A single tryptophan, the only one in its chain, sits in a loop just ahead of a strand where hydrophobic residues alternate with serine and threonine. It belongs to the target, an HTH domain-containing protein from Cyanophyceae. Every structure and every effect on binding described here is a computed prediction, presumably a reasonable guess, and none has been measured.

The target sequence is: MSRHLERLLQLDTLIRSNQRYTAGGLALAVERSDRTVRSDLAFLRDRLNAPLLYSKTKGYHYTDPDWRLPSITLTLFNHSGQRKIITLA

The starting design, a 94-residue minibinder, is: QEEEEEIVEELLEILEEQQEAIFEFLDRFPRRGRDSHASIERVIARLRQKFRDRIKQFLARRGLDDYGFELHFTIPFADEEEEEEEAEEEEEQQ

Backbone model:
């Protein structure tokens, strides 16, 4: 897993935790510079369409709980129509 | 059956490789506004086809070519201008 992907996954988890993170708080939590984290947040918002917002009462949070990071889902079927879903978490 | 679990584990490895390839592409691809979005979609479509071909080949090698499959990519692309237009038009059109 790439270093960028790992960091984005960590940030996504922290943002969903609803612990009122600032950009500085996120940077401390993922052990990266503020500049790196701000770049990651912009990437989430601008390239991945994350509904990311900041407020003093909530910190960084998503306004749409249905948004998810890019993912791949594979569904297998046999002749009887039995299905097995394989999703990367 | 143990064989089925082994197949799932191998498929998960293939999926992980493809997800990493998508993120590495998105990370390296220069952002140029709306034009970048269209170029990204073309590359993602190409990757999806290559991934479908790999799944098909894997199943055939295992004697499972009678299995069908569906591959779904959830890849949200953001363009600030598109988001504004959709929100405003959705309100008025609704």
């Amino acid at each position: 897993m790439s270093r960028h992907l790992e960091r984005l996954l960590q940030l996504d988890t922290l943002i969903r935790s609803n612990q009122r993170y600032t950009a500085g708080g996120l940077a401390l939590a993922v052990e990266r510079s503020d500049r790196t984290v701000r770049s990651d947040l912009a990437f989430l918002r601008d390239r991945l369409n994350a509904p990311l917002l900041y407020s003093k009462t909530k910190g960084y949070h998503y306004t749409d709980p249905d948004w998810r990071l890019p993912s791949i889902t594979l569904t297998l079927f046999n002749h009887s129509g039995q299905r097995k879903i394989i999703t990367l978490a | 059956q143990e064989e089925e679990e082994e197949i799932v584990e191998e498929l998960l490895e293939i999926l992980e490789e493809q997800q990493e390839a998508i993120f590495e592409f998105l990370d390296r691809f220069p952002r140029r506004g709306r034009d970048s979005h269209a170029s990204i979609e073309r590359v993602i479509a190409r990757l999806r086809q290559k991934f479908r071909d790999r799944i098909k080949q894997f199943l055939a090698r295992r004697g499972l070519d009678d299995y069908g499959f569906e591959l779904h990519f959830t890849i949200p692309f953001a363009d600030e201008e598109e988001e504004e237009e959709e929100a405003e038009e959705e309100e008025e059109q609704q």

This design has no reliable modelled placement on the target. Each round mutates the binder and compares the result with the current lead, the best design so far.

Round 1 makes Phe73Leu, which is expected to help greatly. The binder now adopts a defined pose, with Leu73, on its strand, resting against the target's Ile72. A smaller, branched side chain may fit beside that isoleucine more easily than a rigid ring. This variant becomes the current lead.

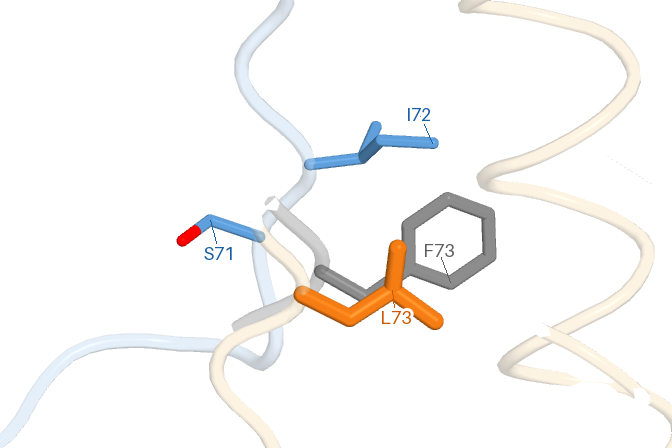
Phe73Leu beside the target's Ser71 and Ile72, with the old side chain gray, the new one orange and target residues blue. Each close-up shows one of several predicted models, with close polar atoms joined by dashes; the text follows the consensus of the predictions, so the two can differ.

Round 2 combines Leu12Thr and Glu70Asp, and the pair is expected to hurt. In the first helix, Leu12 packs against the target's Ile86, which threonine only grazes. On the strand, Asp70 keeps the backbone hydrogen bond to the target's Thr75 but loses glutamate's contact with the target's Phe77. Both side chains are shorter, and either could be responsible.

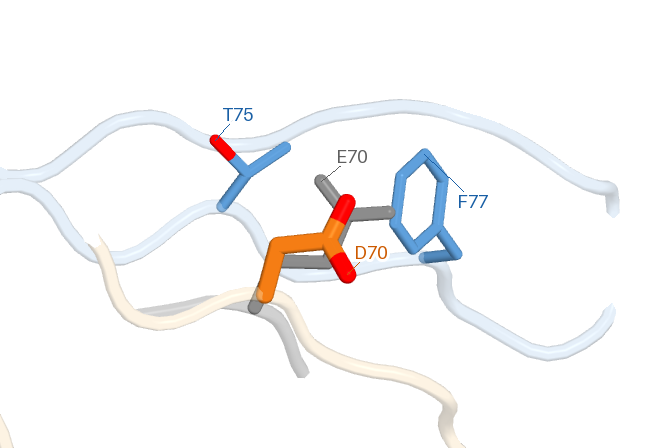
Glu70Asp with the target's Thr75 and Phe77.

Gln18Met and Phe69Trp, in round 3, are expected to hurt binding. Each keeps its partners on the target: Ile72 for helix position 18, and Leu74 and Leu76 for strand position 69. Elsewhere, the binder's Gln19 and Leu26 lose contact with the target's Pro70, which hints at a shifted helix.

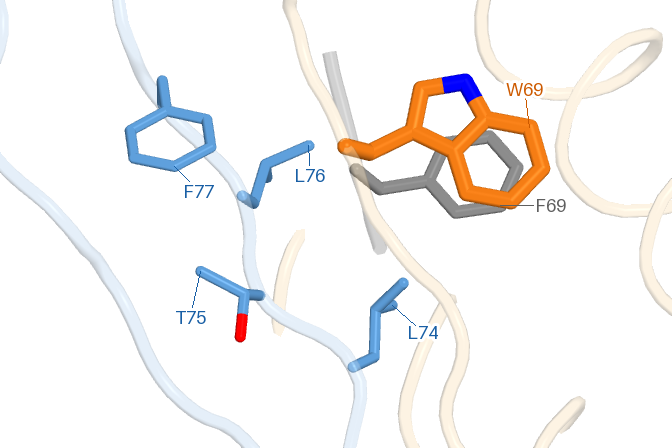
Phe69Trp with the target's Leu74, Thr75, Leu76 and Phe77.

Round 4 tries Leu15Arg alone, and it is expected to hurt. Leu15, in the first helix, lies among the target's Ile72, Leu74, Ile86 and Leu88. Arginine hydrogen-bonds to the backbone of the target's Ile72 and Ala89 but leaves Leu74 and Ile86, and the binder's Leu11 and Leu12 also lose Ile86. The polar bonds apparently cannot repay the lost hydrophobic packing.

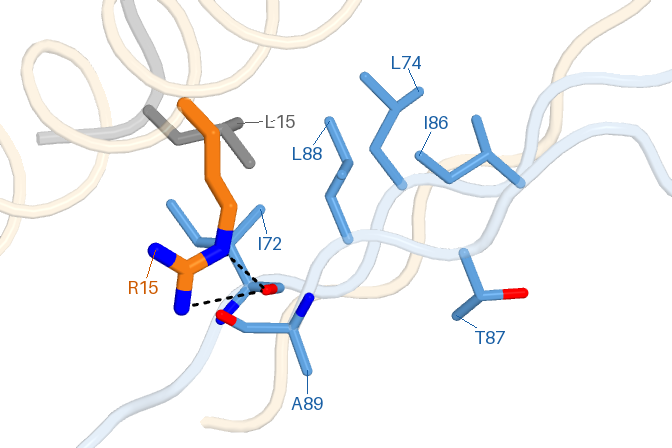
Leu15Arg among the target's Ile72, Leu74, Ile86, Leu88 and Ala89.

In round 5, Phe69Trp with Ala78Pro is expected to hurt severely. In the current lead, Phe69 touches the target's Leu74 and Leu76, and the loop residue Ala78 touches its Asn49. The variant has no dependable pose, so there are no new contacts to apportion the blame.

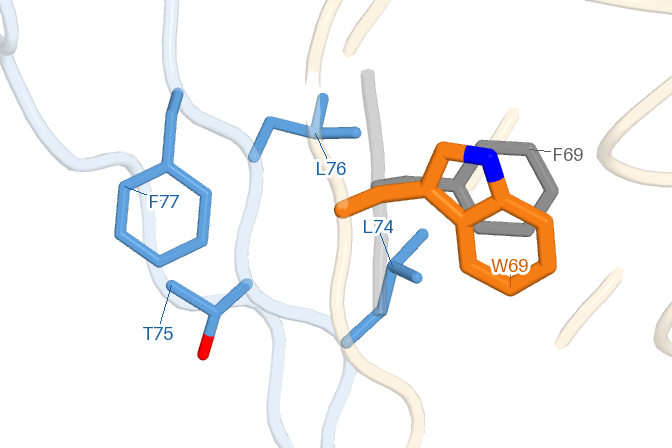
Phe69Trp near the target's Leu74 and Leu76.

Round 6 makes Leu26Trp, which is expected to make little difference. Leucine, late in the first helix, contacts the target's Leu48 and Pro70, while tryptophan keeps only Leu48. The position seems to have room for a large ring without profiting from it. The current lead stays.

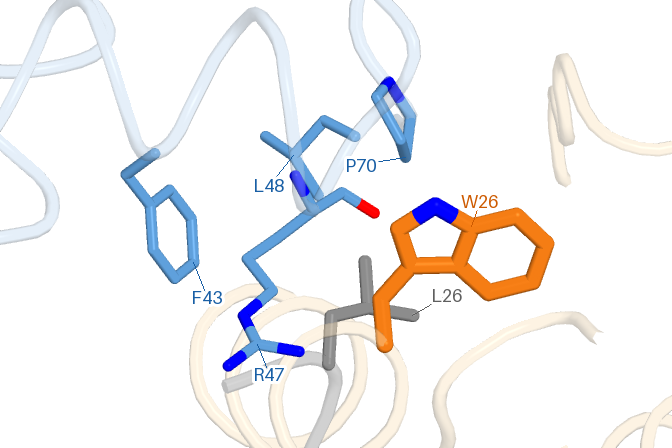
Leu26Trp with the target's Phe43, Arg47, Leu48 and Pro70.

Leu73Trp follows in round 7 and is expected to hurt badly. The leucine that meets the target's Ile72 is gone, and the placement becomes as uncertain as it was with phenylalanine. Aromatic bulk appears ill suited to this strand position.

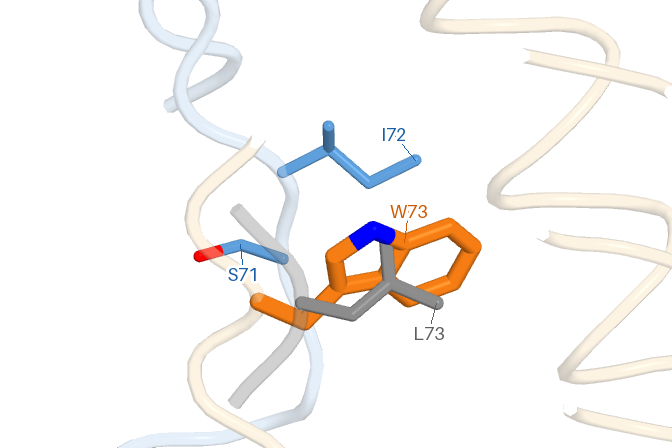
Leu73Trp beside the target's Ser71 and Ile72.

Round 8 brings Phe23Tyr, Phe29Ala and Ala78Pro, together expected to help. In the first helix, Tyr23 keeps phenylalanine's contacts with the target's Leu5, Leu8, Leu48 and Pro70, adds Phe43, and hydrogen-bonds to the Pro70 backbone. Tyrosine suits a hydrophobic hollow with a backbone partner at its rim. The loop residue Phe29 only brushed the target's Arg47, whereas the backbone of Ala29 hydrogen-bonds to it, and the binder's Asp27 and Arg31 gain bonds to that arginine too. Pro78 still touches the target's Asn49. The credit cannot be divided, and all three mutations enter the current lead.

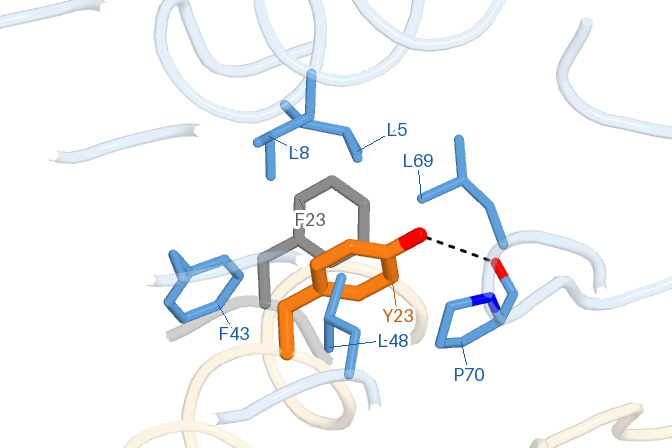
Phe23Tyr among the target's Leu5, Leu8, Phe43, Leu48 and Pro70.

Leu15Met and Ile55Tyr, paired in round 9, are expected to hurt greatly. Leu15 and Ile55, from the first and second helices, both pack on the target's Leu74. With both replaced, no trustworthy pose remains, perhaps because this shared patch depends on side-chain shape as well as hydrophobicity.

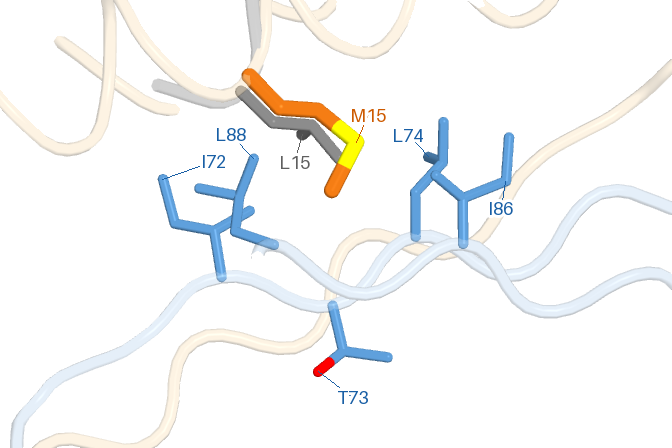
Leu15Met near the target's Leu74, Ile86 and Leu88.

Round 10 introduces Tyr23Trp, Ile75Phe and Pro76Tyr, a set expected to hurt considerably. Trp23 keeps tyrosine's packing partners but loses the hydrogen bond to the target's Pro70. In the loop after the strand, Phe75 packs on the target's Leu48 and Pro70, where isoleucine hardly reached, and Tyr76 trades proline's Pro70 contact for a hydrogen bond to the target's Asp64. The binder's Leu26 loses both Leu48 and Pro70, so the larger rings may be crowding it out.

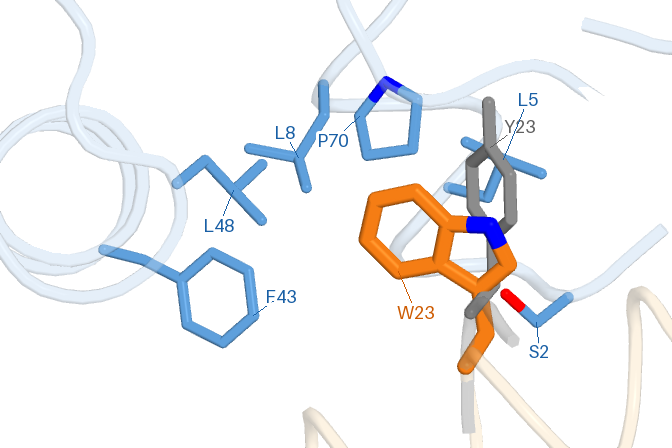
Tyr23Trp with the target's Leu5, Leu8, Phe43, Leu48 and Pro70, the old binder laid onto the new pose.

In round 11, Asp27Phe and Thr74Trp are expected to hurt. At the end of the first helix, Phe27 adds contacts with the target's His4 and Leu8 but loses aspartate's backbone bond to Arg47. On the strand, Trp74 keeps the backbone pairing with the target's Ser71 and adds Trp67, Arg68 and Leu69. The binder's Arg31 also loses its bond to the target's Arg47, and those polar links may matter more than the extra packing.

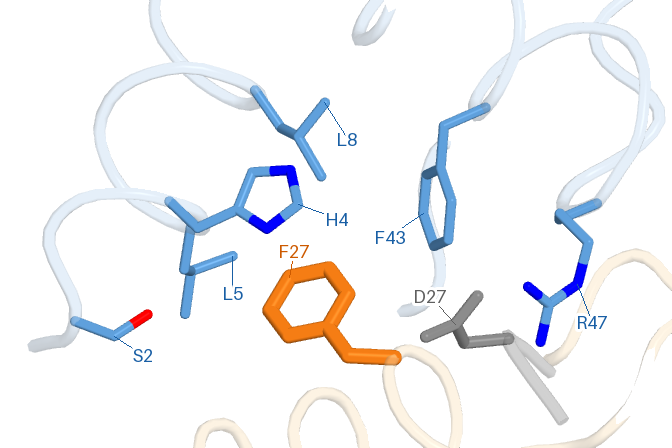
Asp27Phe near the target's His4, Leu8, Phe43 and Arg47.

Round 12 combines Leu15Ser, Leu73Tyr and Phe77Ile, which are expected to hurt markedly. Ser15 keeps the target's Leu88 but loses Leu74 and Ile86. Tyr73 still touches the target's Ile72, and the loop residue Ile77 loses phenylalanine's faint contact with the target's Asn49. The result fits the earlier preference for leucine at 15 and 73, though it isolates neither.

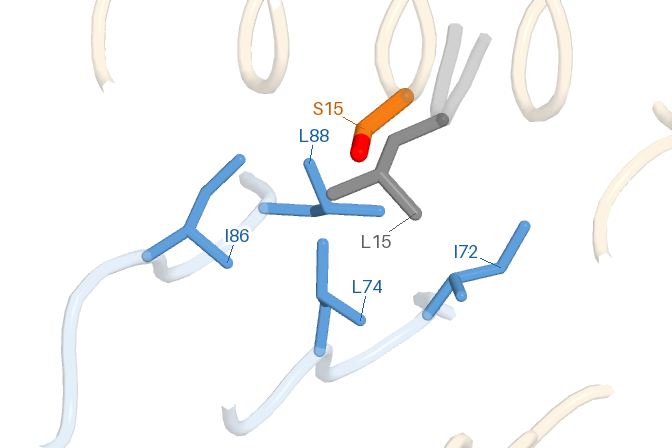
Leu15Ser with the target's Ile72, Leu74, Ile86 and Leu88.

Tested alone in round 13, Phe69Trp is expected to hurt. Tryptophan meets the target's Leu74 and Leu76 just as phenylalanine does, and the binder's Leu59 and Tyr67 even gain contact with Leu76. The contacts do not explain the setback.

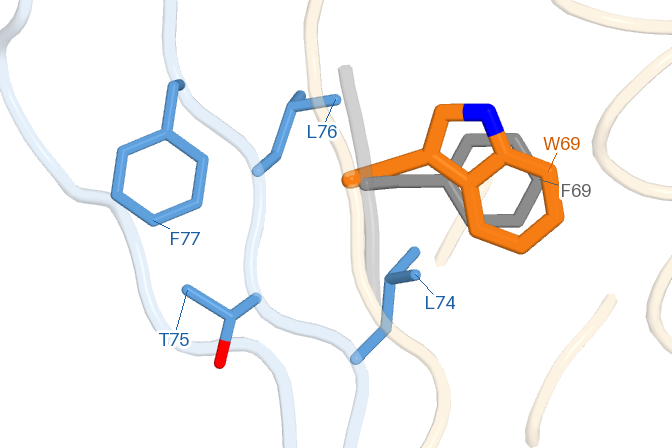
Phe69Trp against the target's Leu74 and Leu76.

Round 14 joins Phe69Trp to Ile75Val and Pro76Arg, a combination expected to neither help nor hurt. Trp69 has the usual partners, and Val75, like isoleucine, only skims the target's Pro70. Arg76 keeps proline's contact with the target's Trp67, leaves Pro70, and forms hydrogen bonds with the target's Asp66 and Trp67. Since Trp69 alone is unfavorable, the loop mutations may be compensating. None is carried forward.

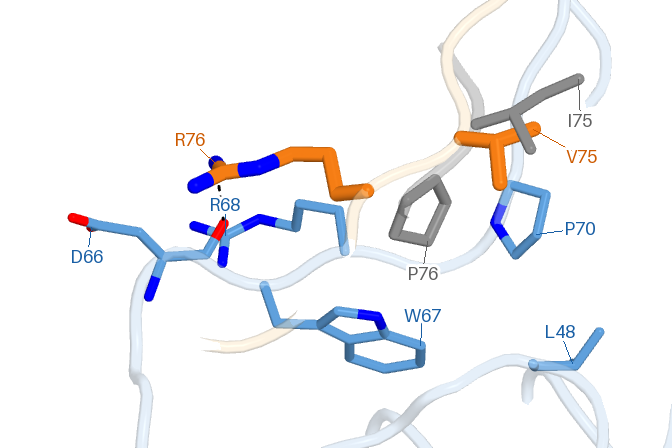
Pro76Arg and Ile75Val near the target's Asp66, Trp67 and Pro70.

Leu11Tyr, Arg31Asn and Glu70Gln make up round 15 and are expected to hurt severely. In the current lead, Leu11 packs on the target's Leu74 and Ile86, Arg31 bonds to its Arg47 backbone despite their like charges, and Glu70 lies against its Phe77. Altering the helix, loop and strand at once leaves no credible pose, and the cause is unresolved.

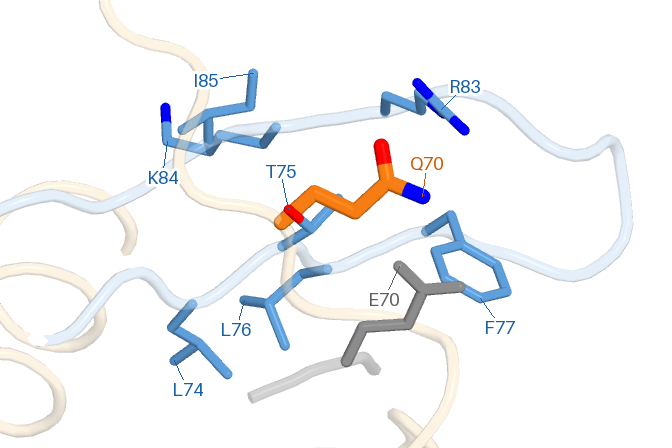
Glu70Gln near the target's Thr75, Phe77 and Lys84, the variant laid onto the earlier design's pose.

Round 16 pairs Gln19Leu with Pro76Arg, and they are expected to help. In the first helix, Gln19 touches the target's Leu5 and Leu88; leucine keeps both and adds Ser71, Ile72 and Ala89, as suits a largely nonpolar patch. Arg76 again leaves the target's Pro70 and stays on Trp67, but now forms a salt bridge with Asp64 and bonds through its own backbone to Asn49. Its long chain can lie along the indole ring while its charged tip reaches the acid. Either mutation could account for the gain, and both join the current lead.

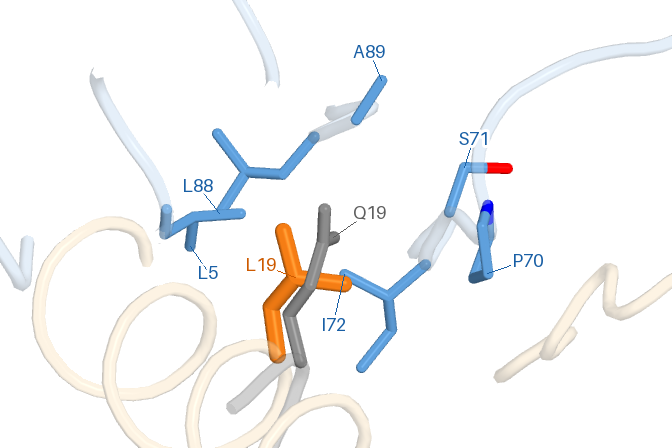
Gln19Leu among the target's Leu5, Ser71, Ile72, Leu88 and Ala89.

In round 17, Gln18Met and Glu70Asp are expected to hurt greatly. Met18 packs on the target's Ile72, which glutamine now only brushes, but Asp70 again falls short of the target's Phe77. The binder's Tyr23 and Arg31 also lose their hydrogen bonds to the target's backbone. Both rounds with Asp70 fare poorly, although neither tests it alone.

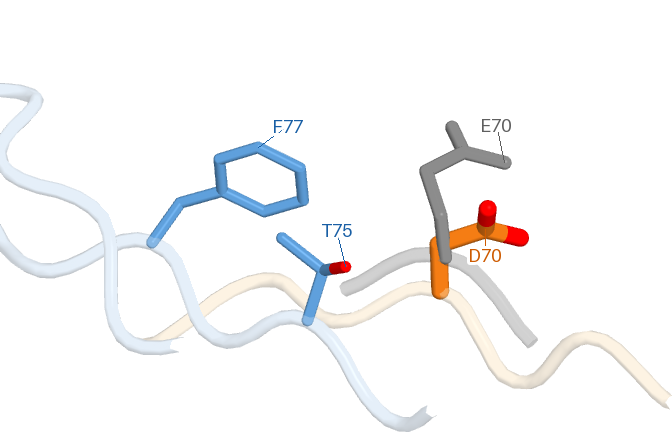
Glu70Asp beside the target's Thr75 and Phe77.

Round 18 tries Leu26Tyr with Phe69Trp, and this pair is expected to hurt. Tyr26 keeps leucine's contacts with the target's Leu48 and Pro70 and gains a backbone bond to Arg47, while the binder's Arg31 loses its bond there. Trp69 again adds no partner, and its earlier cost could be enough to explain the result.

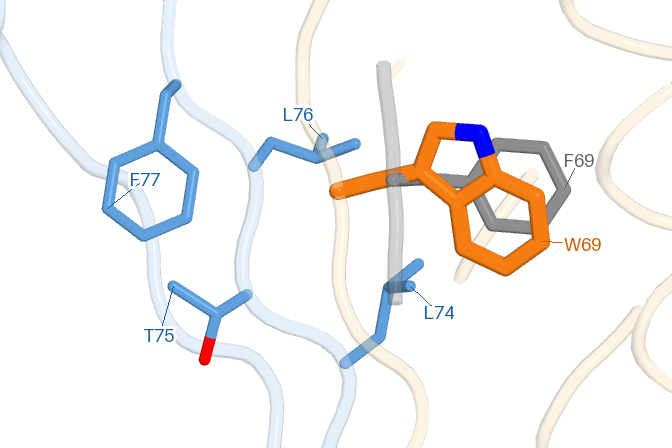
Phe69Trp alongside the target's Leu74 and Leu76.

Phe77Gly, in round 19, is expected to hurt. The binder's Phe77 scarcely touches the target's Asn49, and glycine scarcely touches its Trp67. However, the neighboring Arg76 loses its salt bridge to the target's Asp64, and the binder's Asp66 loses a hydrogen bond to the target's His79. Flexible glycine may loosen the loop that positions the arginine.

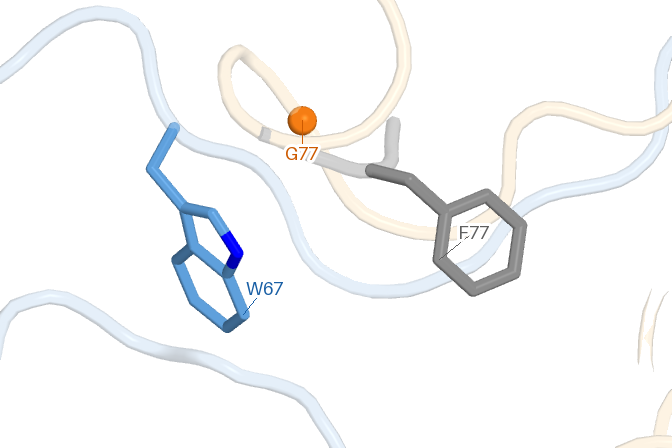
Phe77Gly near the target's Trp67, the old binder laid onto the new pose.

The best design overall is the one from round 16, carrying Gln19Leu, Phe23Tyr, Phe29Ala, Phe73Leu, Pro76Arg and Ala78Pro. It has a confidently modelled interface and is predicted to bind far better than the start.

Its sequence is: QEEEEEIVEELLEILEEQLEAIYEFLDRAPRRGRDSHASIERVIARLRQKFRDRIKQFLARRGLDDYGFELHLTIRFPDEEEEEEEAEEEEEQQ

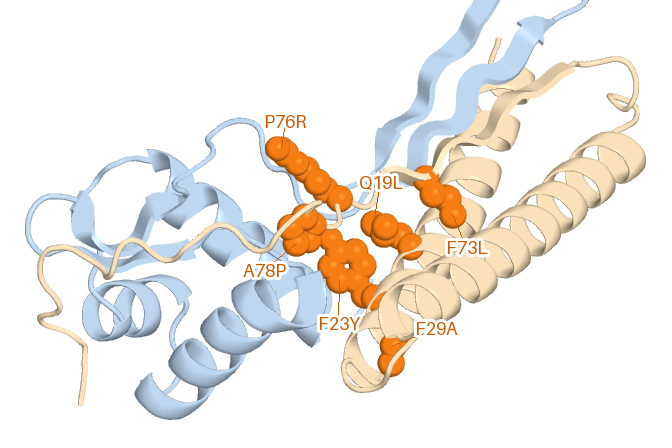
The whole final complex, with the target pale blue, the binder pale orange and the side chains that differ from the start as orange spheres.

Against this target, the predictions favor a binder strand whose residues 68, 70, 72 and 74 pair backbone to backbone with the target's Phe77, Thr75, Thr73 and Ser71. That strand does best with leucine at 73, phenylalanine at 69 and probably glutamate at 70. Alongside it, the first helix should present leucines at 11, 12, 15 and 19 to the patch formed by the target's Ile72, Leu74, Ile86 and Leu88, with the binder's Ile55 also covering Leu74.

Combined mutations suggest further preferences: tyrosine at binder position 23 for the hollow by the target's Pro70, hydrogen bonds from positions 27, 29 and 31 to the target's Arg47, and arginine at 76 to span the target's Trp67 and Asp64. The predictions disfavor aromatic rings at binder position 73, tryptophan at 69, charged or small polar residues at 15, and glycine at 77. Extra bulk often adds contacts here without improving predicted binding, so side chains sized to their patch are the better choice.